# Side-chain replacements in a minibinder against an archaeal thioredoxin family protein

The target is a thioredoxin family protein from Archaea.

Target sequence: MKDIKIKVVGPQNPCKRCKATKSVVEEAVHQHFTSAQQEHITITHVDVSAPETIEAYGLLDTPAVVINDTIVSEGEIPKTDYIKRKLLEFHE

Starting binder sequence: SSEEEFYRVFVEAYHFLVENGMDREEARRLVYEFLRKVISMDEEERERKIREVVEKFRELRRSGDFEEALRFIEEFLAQ

Computed backbone of the complex, before any changes:
């Protein structure tokens, strides 16, 4: 299985919306992938104001979700089903 | 570092403008113009300006004075 790197982008000290977004992403991963597949999936929190974040993605509306360097959501807490569908696109 | 603090203020300024009702596209354009102007400065001027900007914006953020924050940014861009 190809590695999937998921970044939840927000303030360095995550707010409630960023924590909720990370939970949605975790739920989507746990609901759709086996334990073995999950070993290829990482979920990290990333500081929206870090220079490397701005260089890579520009100024993002938070919370944002980035999967393998593709911005899939910004400025809202995404729905679990949406994240599941996006993850299937990267799985293949 | 002062550069890291500047980028944090840059992002905070964007969110402050949007939270106070500015259109997201307009706020993004305004803060990117601000960023470009600062990074184009000579290193000595840039370092001094960054400290000035960081201090000023943090004061405005604490007071919540949206109109003064916008005026500060616009005056800076007009220089």
């Amino acid at each position: 299985m190809k590695d999937i790197k998921i970044k939840v982008v927000g303030p360095q000290n995550p707010c409630k919306r960023c924590k909720a977004t990370k939970s949605v992403v975790e739920e989507a991963v746990h609901q759709h992938f086996t334990s073995a597949q999950q070993e290829h999936i990482t979920i990290t929190h990333v500081d929206v104001s870090a220079p490397e974040t701005i260089e890579a993605y520009g100024l993002l509306d938070t919370p944002a979700v980035v999967i393998n360097d593709t911005i899939v959501s910004e400025g809202e807490i995404p729905k679990t089903d949406y994240i599941k569908r996006k993850l299937l696109e990267f799985h293949e | 570092s002062s550069e890291e603090e500047f980028y944090r203020v840059f992002v905070e300024a964007y969110h402050f403008l949007v939270e106070n009702g500015m259109d997201r596209e307009e706020a993004r354009r305004l803060v990117y113009e601000f960023l470009r102007k600062v990074i184009s400065m000579d290193e000595e001027e840039r370092e001094r300006k960054i400290r000035e900007v960081v201090e000023k914006f943090r004061e405005l953020r604490r007071s919540g004075d949206f109109e003064e924050a916008l005026r500060f940014i616009e005056e800076f861009l007009a220089q």

All structures and binding outcomes described here are computed predictions, not measurements.

## 1. Y to I at position 7

Binding after this replacement is predicted to be weaker. In the starting design, which remains the template, Y7 of helix 1 rests against target P51 and I54. The isoleucine variant cannot be placed reliably, suggesting that a branched chain covers this patch less well than a tyrosine ring.

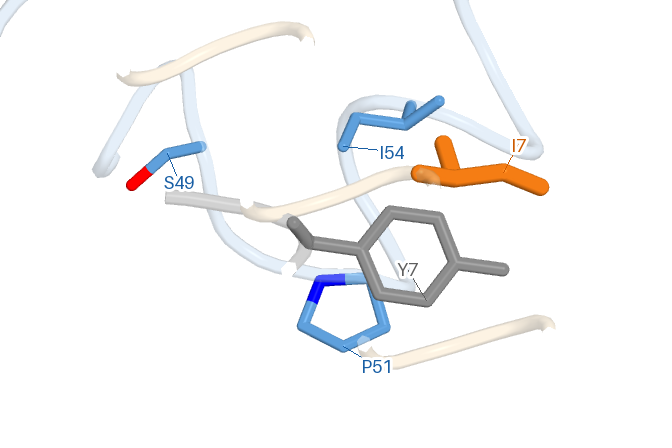
Y to I at position 7, with the old side chain gray, the new one orange, and target S49, P51 and I54 blue. These views use one predicted model apiece and draw its polar contacts as dashes; the discussion ignores those that don't recur across predictions.

## 2. Y to H at position 7, H to S at position 15

Interaction with the target is expected to be disfavored, and no dependable binding geometry emerges. Binder H15 only grazes target L60, D61 and T62, so losing Y7 is the likelier cause, though the replacements are not separated.

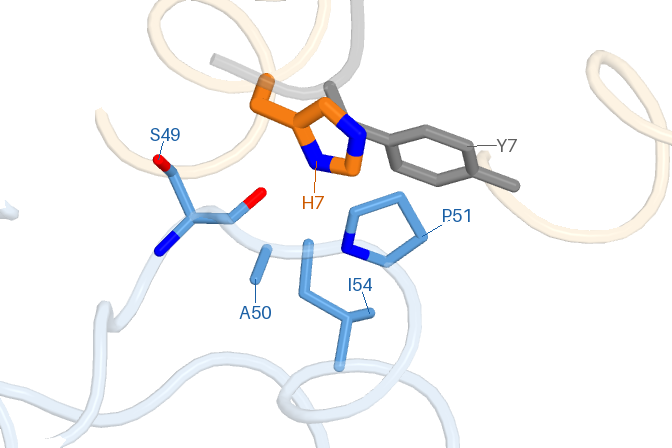
Y to H at position 7, beside target P51 and I54.

## 3. S to P at position 2, E to V at 3, V to Y at 11, R to K at 28

The modelled grip on the target tightens greatly, and this variant becomes the template. Like the valine before it, binder Y11 lies against target loop residues V48 and S49. It gives up packing with target I54 and L59 but adds a hydrogen bond to the L60 backbone, which a valine side chain cannot make. On helix 2, binder K28 keeps arginine's salt bridge to target D61, adds one to E74, and meets L59 through packing and a backbone hydrogen bond.

Binder P2 makes no lasting contact, and V3 only brushes target P51. Elsewhere, binder E4 gains target P51 and binder Y7 gains target E55, while binder R8 loses target Q12 and binder F10 leaves the interface. Positions 11 and 28 plausibly drive the improvement, but neither is isolated.

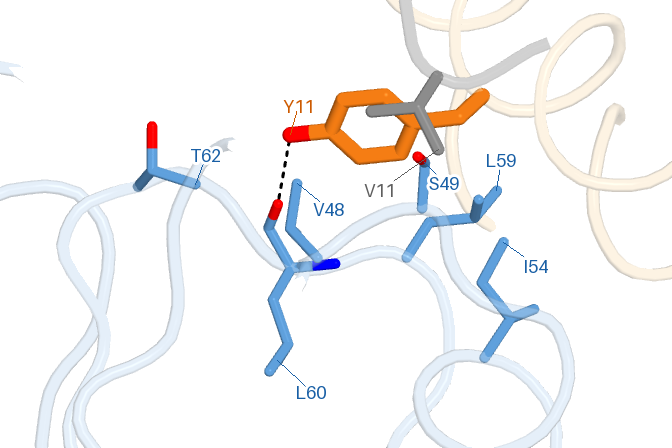
V to Y at position 11, among target V48, S49, L59 and L60.

## 4. K to R at position 28, R to N at position 36

In simulations of the complex, this variant binds far less favorably than the template. Binder R28 retains lysine's partners, and Y32 gains contact with target L59, but N36 loses arginine's salt bridge to target E55. That loss may explain the decline, although a cost at position 28 cannot be excluded.

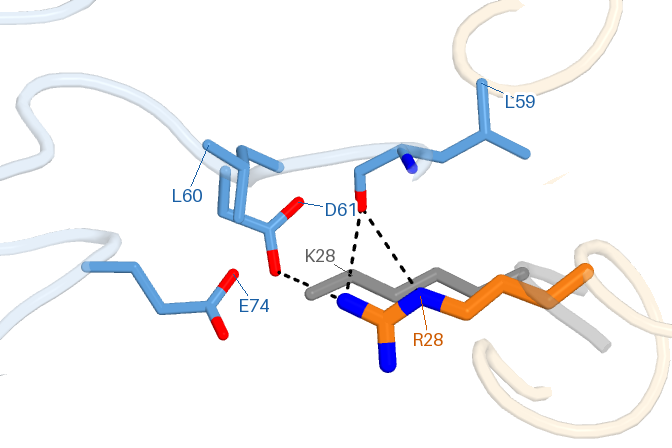
K to R at position 28, with target L59, D61 and E74.

## 5. R to Q at position 8

Predicted binding after this replacement is weaker. Both side chains merely skim target S49 from helix 1, so the contacts do not explain the result.

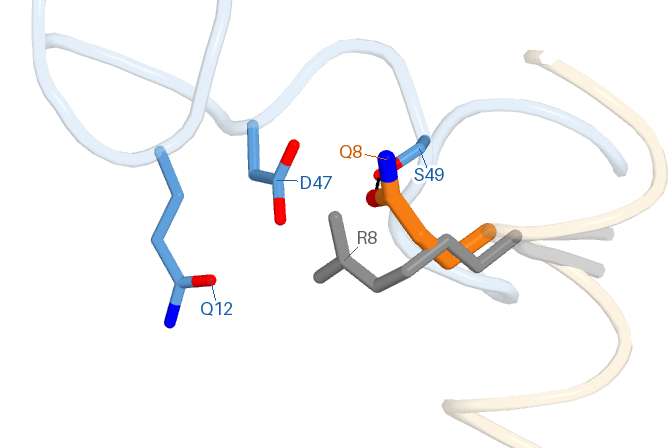
R to Q at position 8, near target Q12, D47 and S49.

## 6. R to H at position 8, R to K at 24, K to R at 28, L to A at 35

Interaction is predicted to be strongly disfavored, with no reliable placement of the binder. In the template, R24 and K28 both pair with target D61, whereas binder R8 and L35 make only marginal contact. Preserving charge at 24 and 28 is apparently insufficient here, but any of the replacements could contribute.

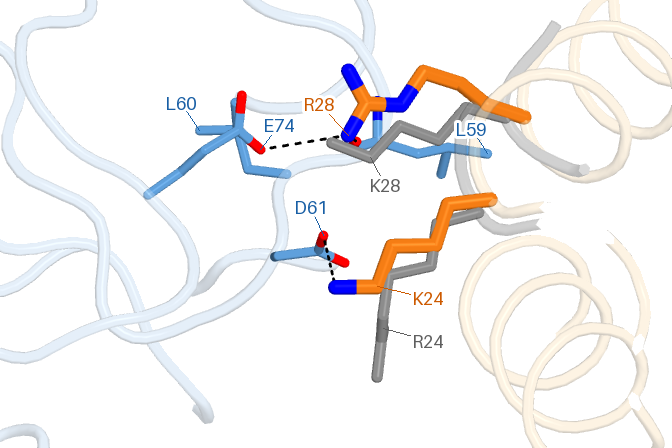
K to R at position 28 and R to K at position 24, with target L59, D61 and E74.

## 7. Y to H at position 11, V to I at 31, Y to L at 32, I to T at 39

The computed grip neither tightens nor loosens appreciably, and the template is kept. Binder H11, another polar ring, preserves the hydrogen bond to the target L60 backbone. Binder I31 still meets target L59, binder L32 trades target I54 for G58 and L59, and binder T39 sheds a faint contact with target E55. The main interactions survive, which may account for the tolerance.

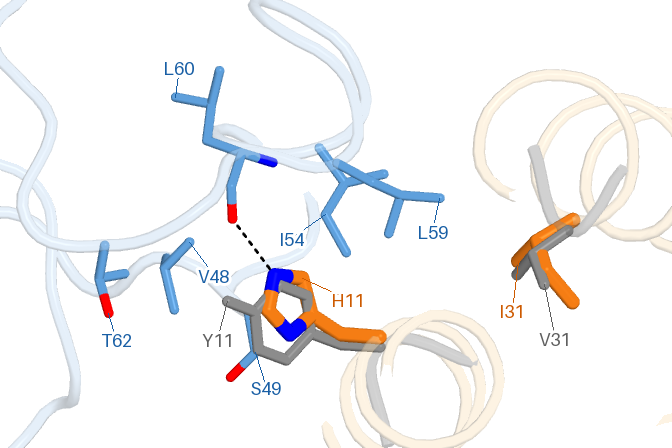
Y to H at position 11 and V to I at position 31, with target V48, S49, L59 and L60.

## 8. K to A at position 28

In simulations, this variant binds far less favorably than the template and has no well-defined position on the target. A methyl group can neither pair with target D61 and E74 nor donate a hydrogen bond to the L59 backbone. This single replacement isolates the lysine's importance.

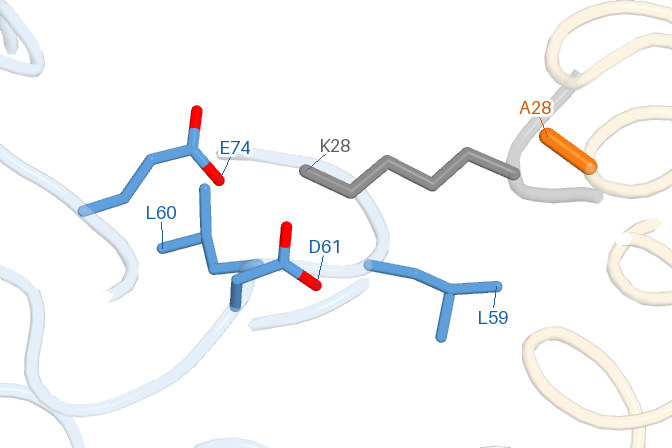
K to A at position 28, facing target L59, D61 and E74.

## 9. E to T at position 4, Y to I at 11, Y to W at 14, K to Y at 28

Binding is predicted to be much weaker, and the arrangement of the complex is uncertain. Besides altering the residue against target P51, the variant removes the tyrosines that hydrogen-bond to target L60 and D61, along with the charge of binder K28. These polar losses probably act together.

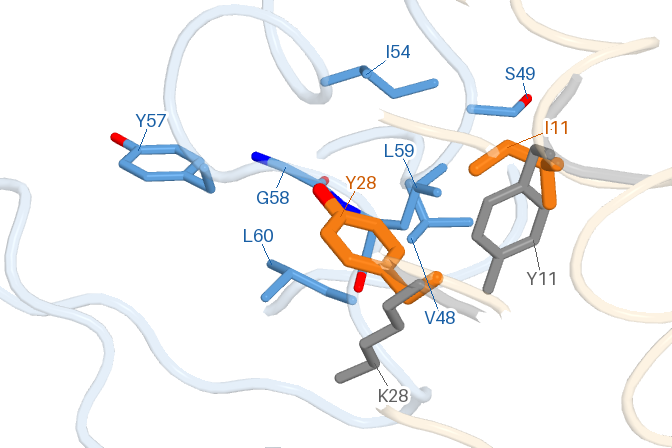
K to Y at position 28 and Y to I at position 11, overlaid on the template's pose near target V48, S49, L59 and L60.

## 10. I to V at position 39

Interaction is expected to be essentially unaffected, and the template stands. Binder I39 scarcely reaches target E55 and the shorter valine makes no persistent contact, so there seems little to lose.

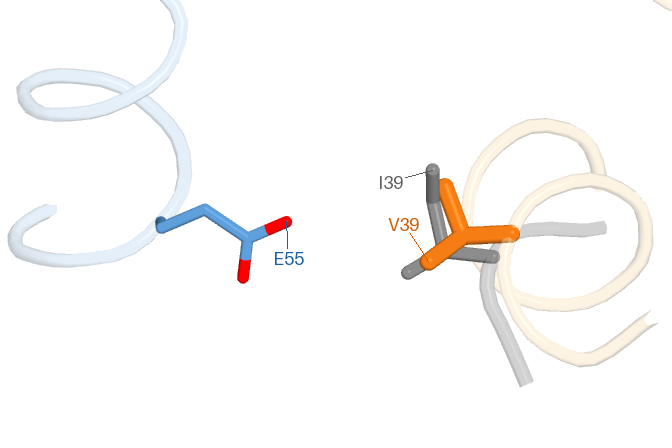
I to V at position 39, near target E55.

## 11. R to H at position 24

The predicted grip loosens sharply, leaving no trustworthy bound arrangement. Binder R24 forms a salt bridge from helix 2 to target D61. Histidine is shorter and mostly neutral, and presumably cannot sustain that pairing.

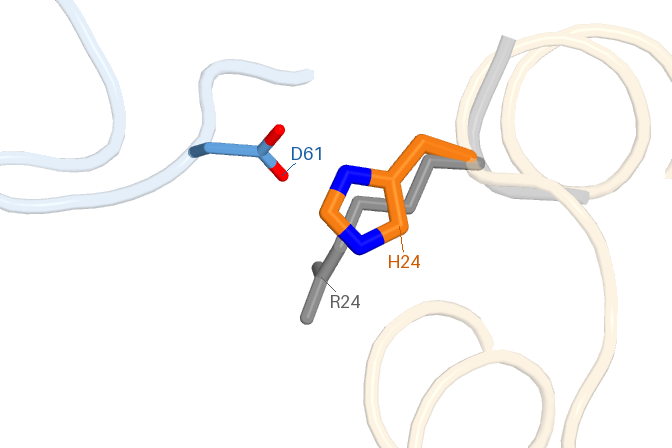
R to H at position 24, beside target D61.

## 12. R to H at position 36

In simulations, this variant binds far more favorably than the template and takes its place. The salt bridge from binder R36 to E55, on a target helix, gives way to a hydrogen bond and packing with the same residue. A compact ring may fit here with less loss of flexibility than a long arginine. The same replacement thus has opposite predicted effects at positions 24 and 36, although both face a carboxylate.

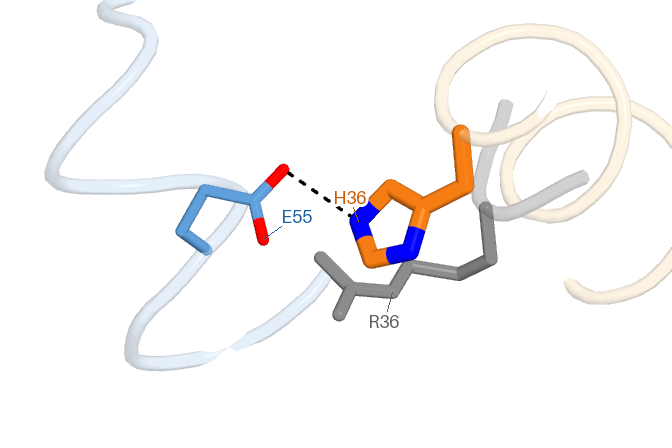
R to H at position 36, beside target E55.

## 13. Y to W at position 7, Y to F at 14, K to M at 28, H to N at 36

Computed binding is much weaker, with no credible docking geometry. Both binder residues that hydrogen-bond to target E55 change, F14 lacks the hydroxyl for target D61, and M28 has no charge for target E74. Similar shape seems a poor substitute for these polar groups, though the individual costs are unknown.

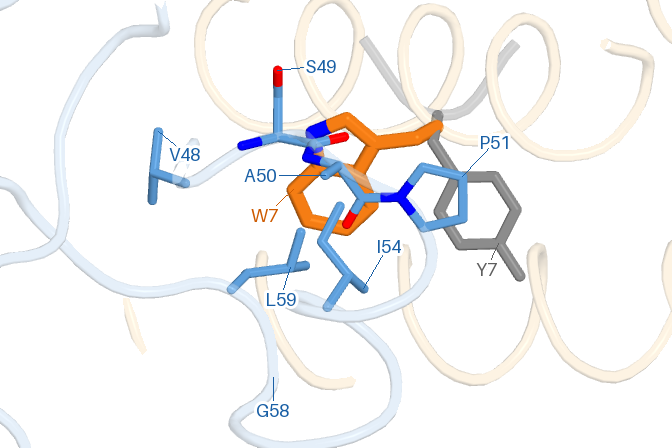
Y to W at position 7, overlaid on the template's pose near target P51, I54 and L59.

## 14. F to M at position 10, Y to M at position 32

Interaction is predicted to be favored, and this variant becomes the template. Binder Y32 lies against target I54, whereas flexible, nonpolar M32 reaches both I54 and L59. Neither residue at position 10 holds a contact. Binder R24 and H36 lose some packing but keep their polar bonds. Better coverage of the hydrophobic patch is a reasonable explanation, though position 10 may contribute indirectly.

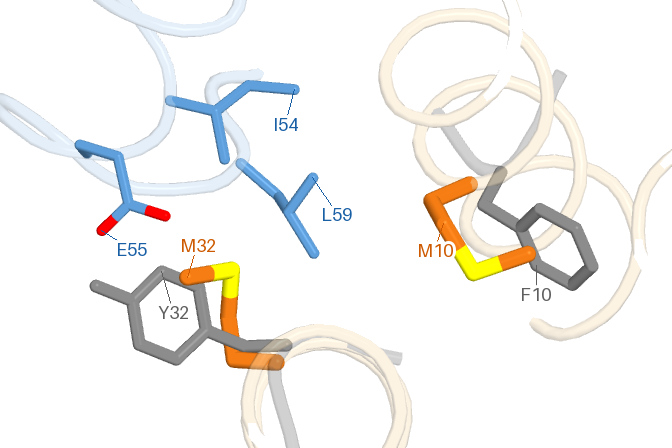
Y to M at position 32 and F to M at position 10, with target I54, E55 and L59.

## 15. E to L at position 4, Y to D at 14, K to R at 28, H to A at 36

The modelled grip loosens greatly. Binder L4 still meets target P51, but binder D14 loses the hydrogen bond to target D61 and may repel it. Binder A36 releases target E55, and binder Y11 loses its bond to target L60. Binder R28 exchanges packing on target L59 for a salt bridge to D61. That bridge and added contacts from binder R24 and M32 apparently cannot offset the losses.

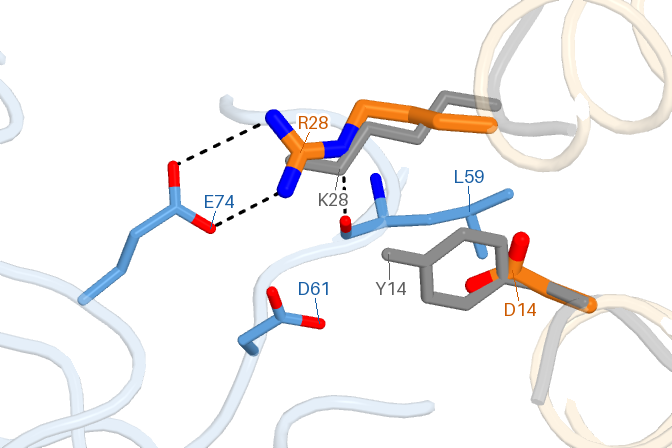
K to R at position 28 and Y to D at position 14, with target L59, D61 and E74.

## 16. Y to D at position 7, Y to R at position 11

In simulations, this variant binds far less favorably than the template and cannot be positioned with confidence. The two tyrosines cover target V48, S49, P51, I54 and L59 and hydrogen-bond to E55 and L60. Charged side chains probably suit this largely nonpolar surface poorly, and binder D7 may also repel target E55.

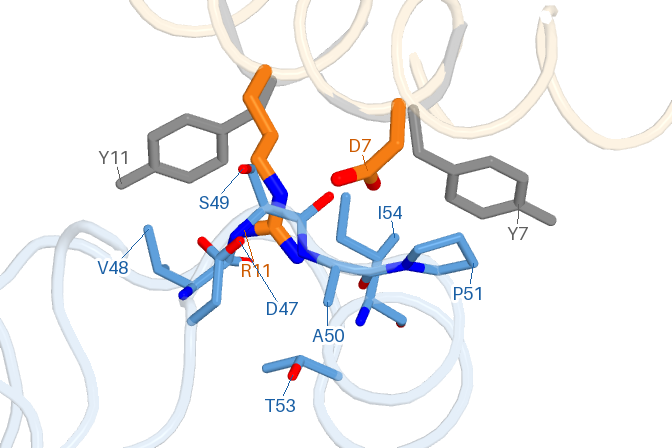
Y to R at position 11 and Y to D at position 7, overlaid on the template's pose near target V48, S49, P51 and I54.

## What the target wants from a binder

The best design is variant 14, which also carries the replacements of variants 3 and 12. It is predicted to bind far better than the start, with a confidently modelled interface.

Final sequence: SPVEEFYRVMYEAYHFLVENGMDREEAKRLVMEFLHKVISMDEEERERKIREVVEKFRELRRSGDFEEALRFIEEFLAQ

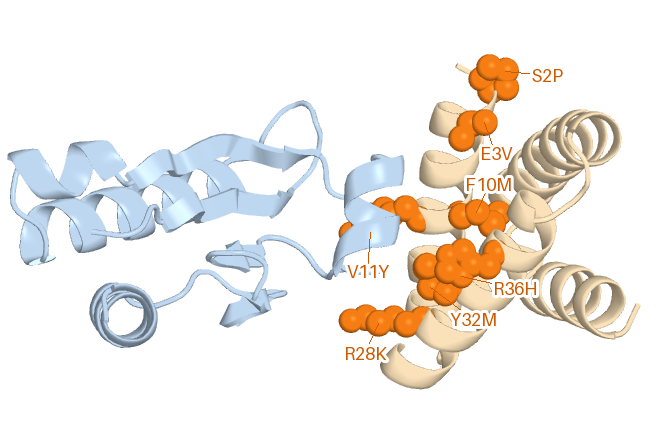
The final complex, with the target pale blue, the binder pale orange, and side chains that differ from the start as orange spheres.

On binder helix 1, the predictions favor rings that both pack and hydrogen-bond: Y7 against target P51, I54 and E55, Y11 against target V48, S49, L59 and the L60 backbone, and Y14 against target L59 and D61. Histidine at 11 is tolerated in one combination, and arginine is preferred to glutamine at 8.

On helix 2, they favor long, positive side chains, with R24 for target D61 and K28 for target E74 and the L59 backbone. Nonpolar residues at 31 and 32 cover target L59 and I54, and histidine at 36 suits target E55 better than arginine does. Position 39 appears permissive.

The predictions argue against removing the charge at 24 or 28, giving up tyrosine at 7, and combinations that strip away hydrogen-bonding groups or put charges in place of the helix 1 tyrosines.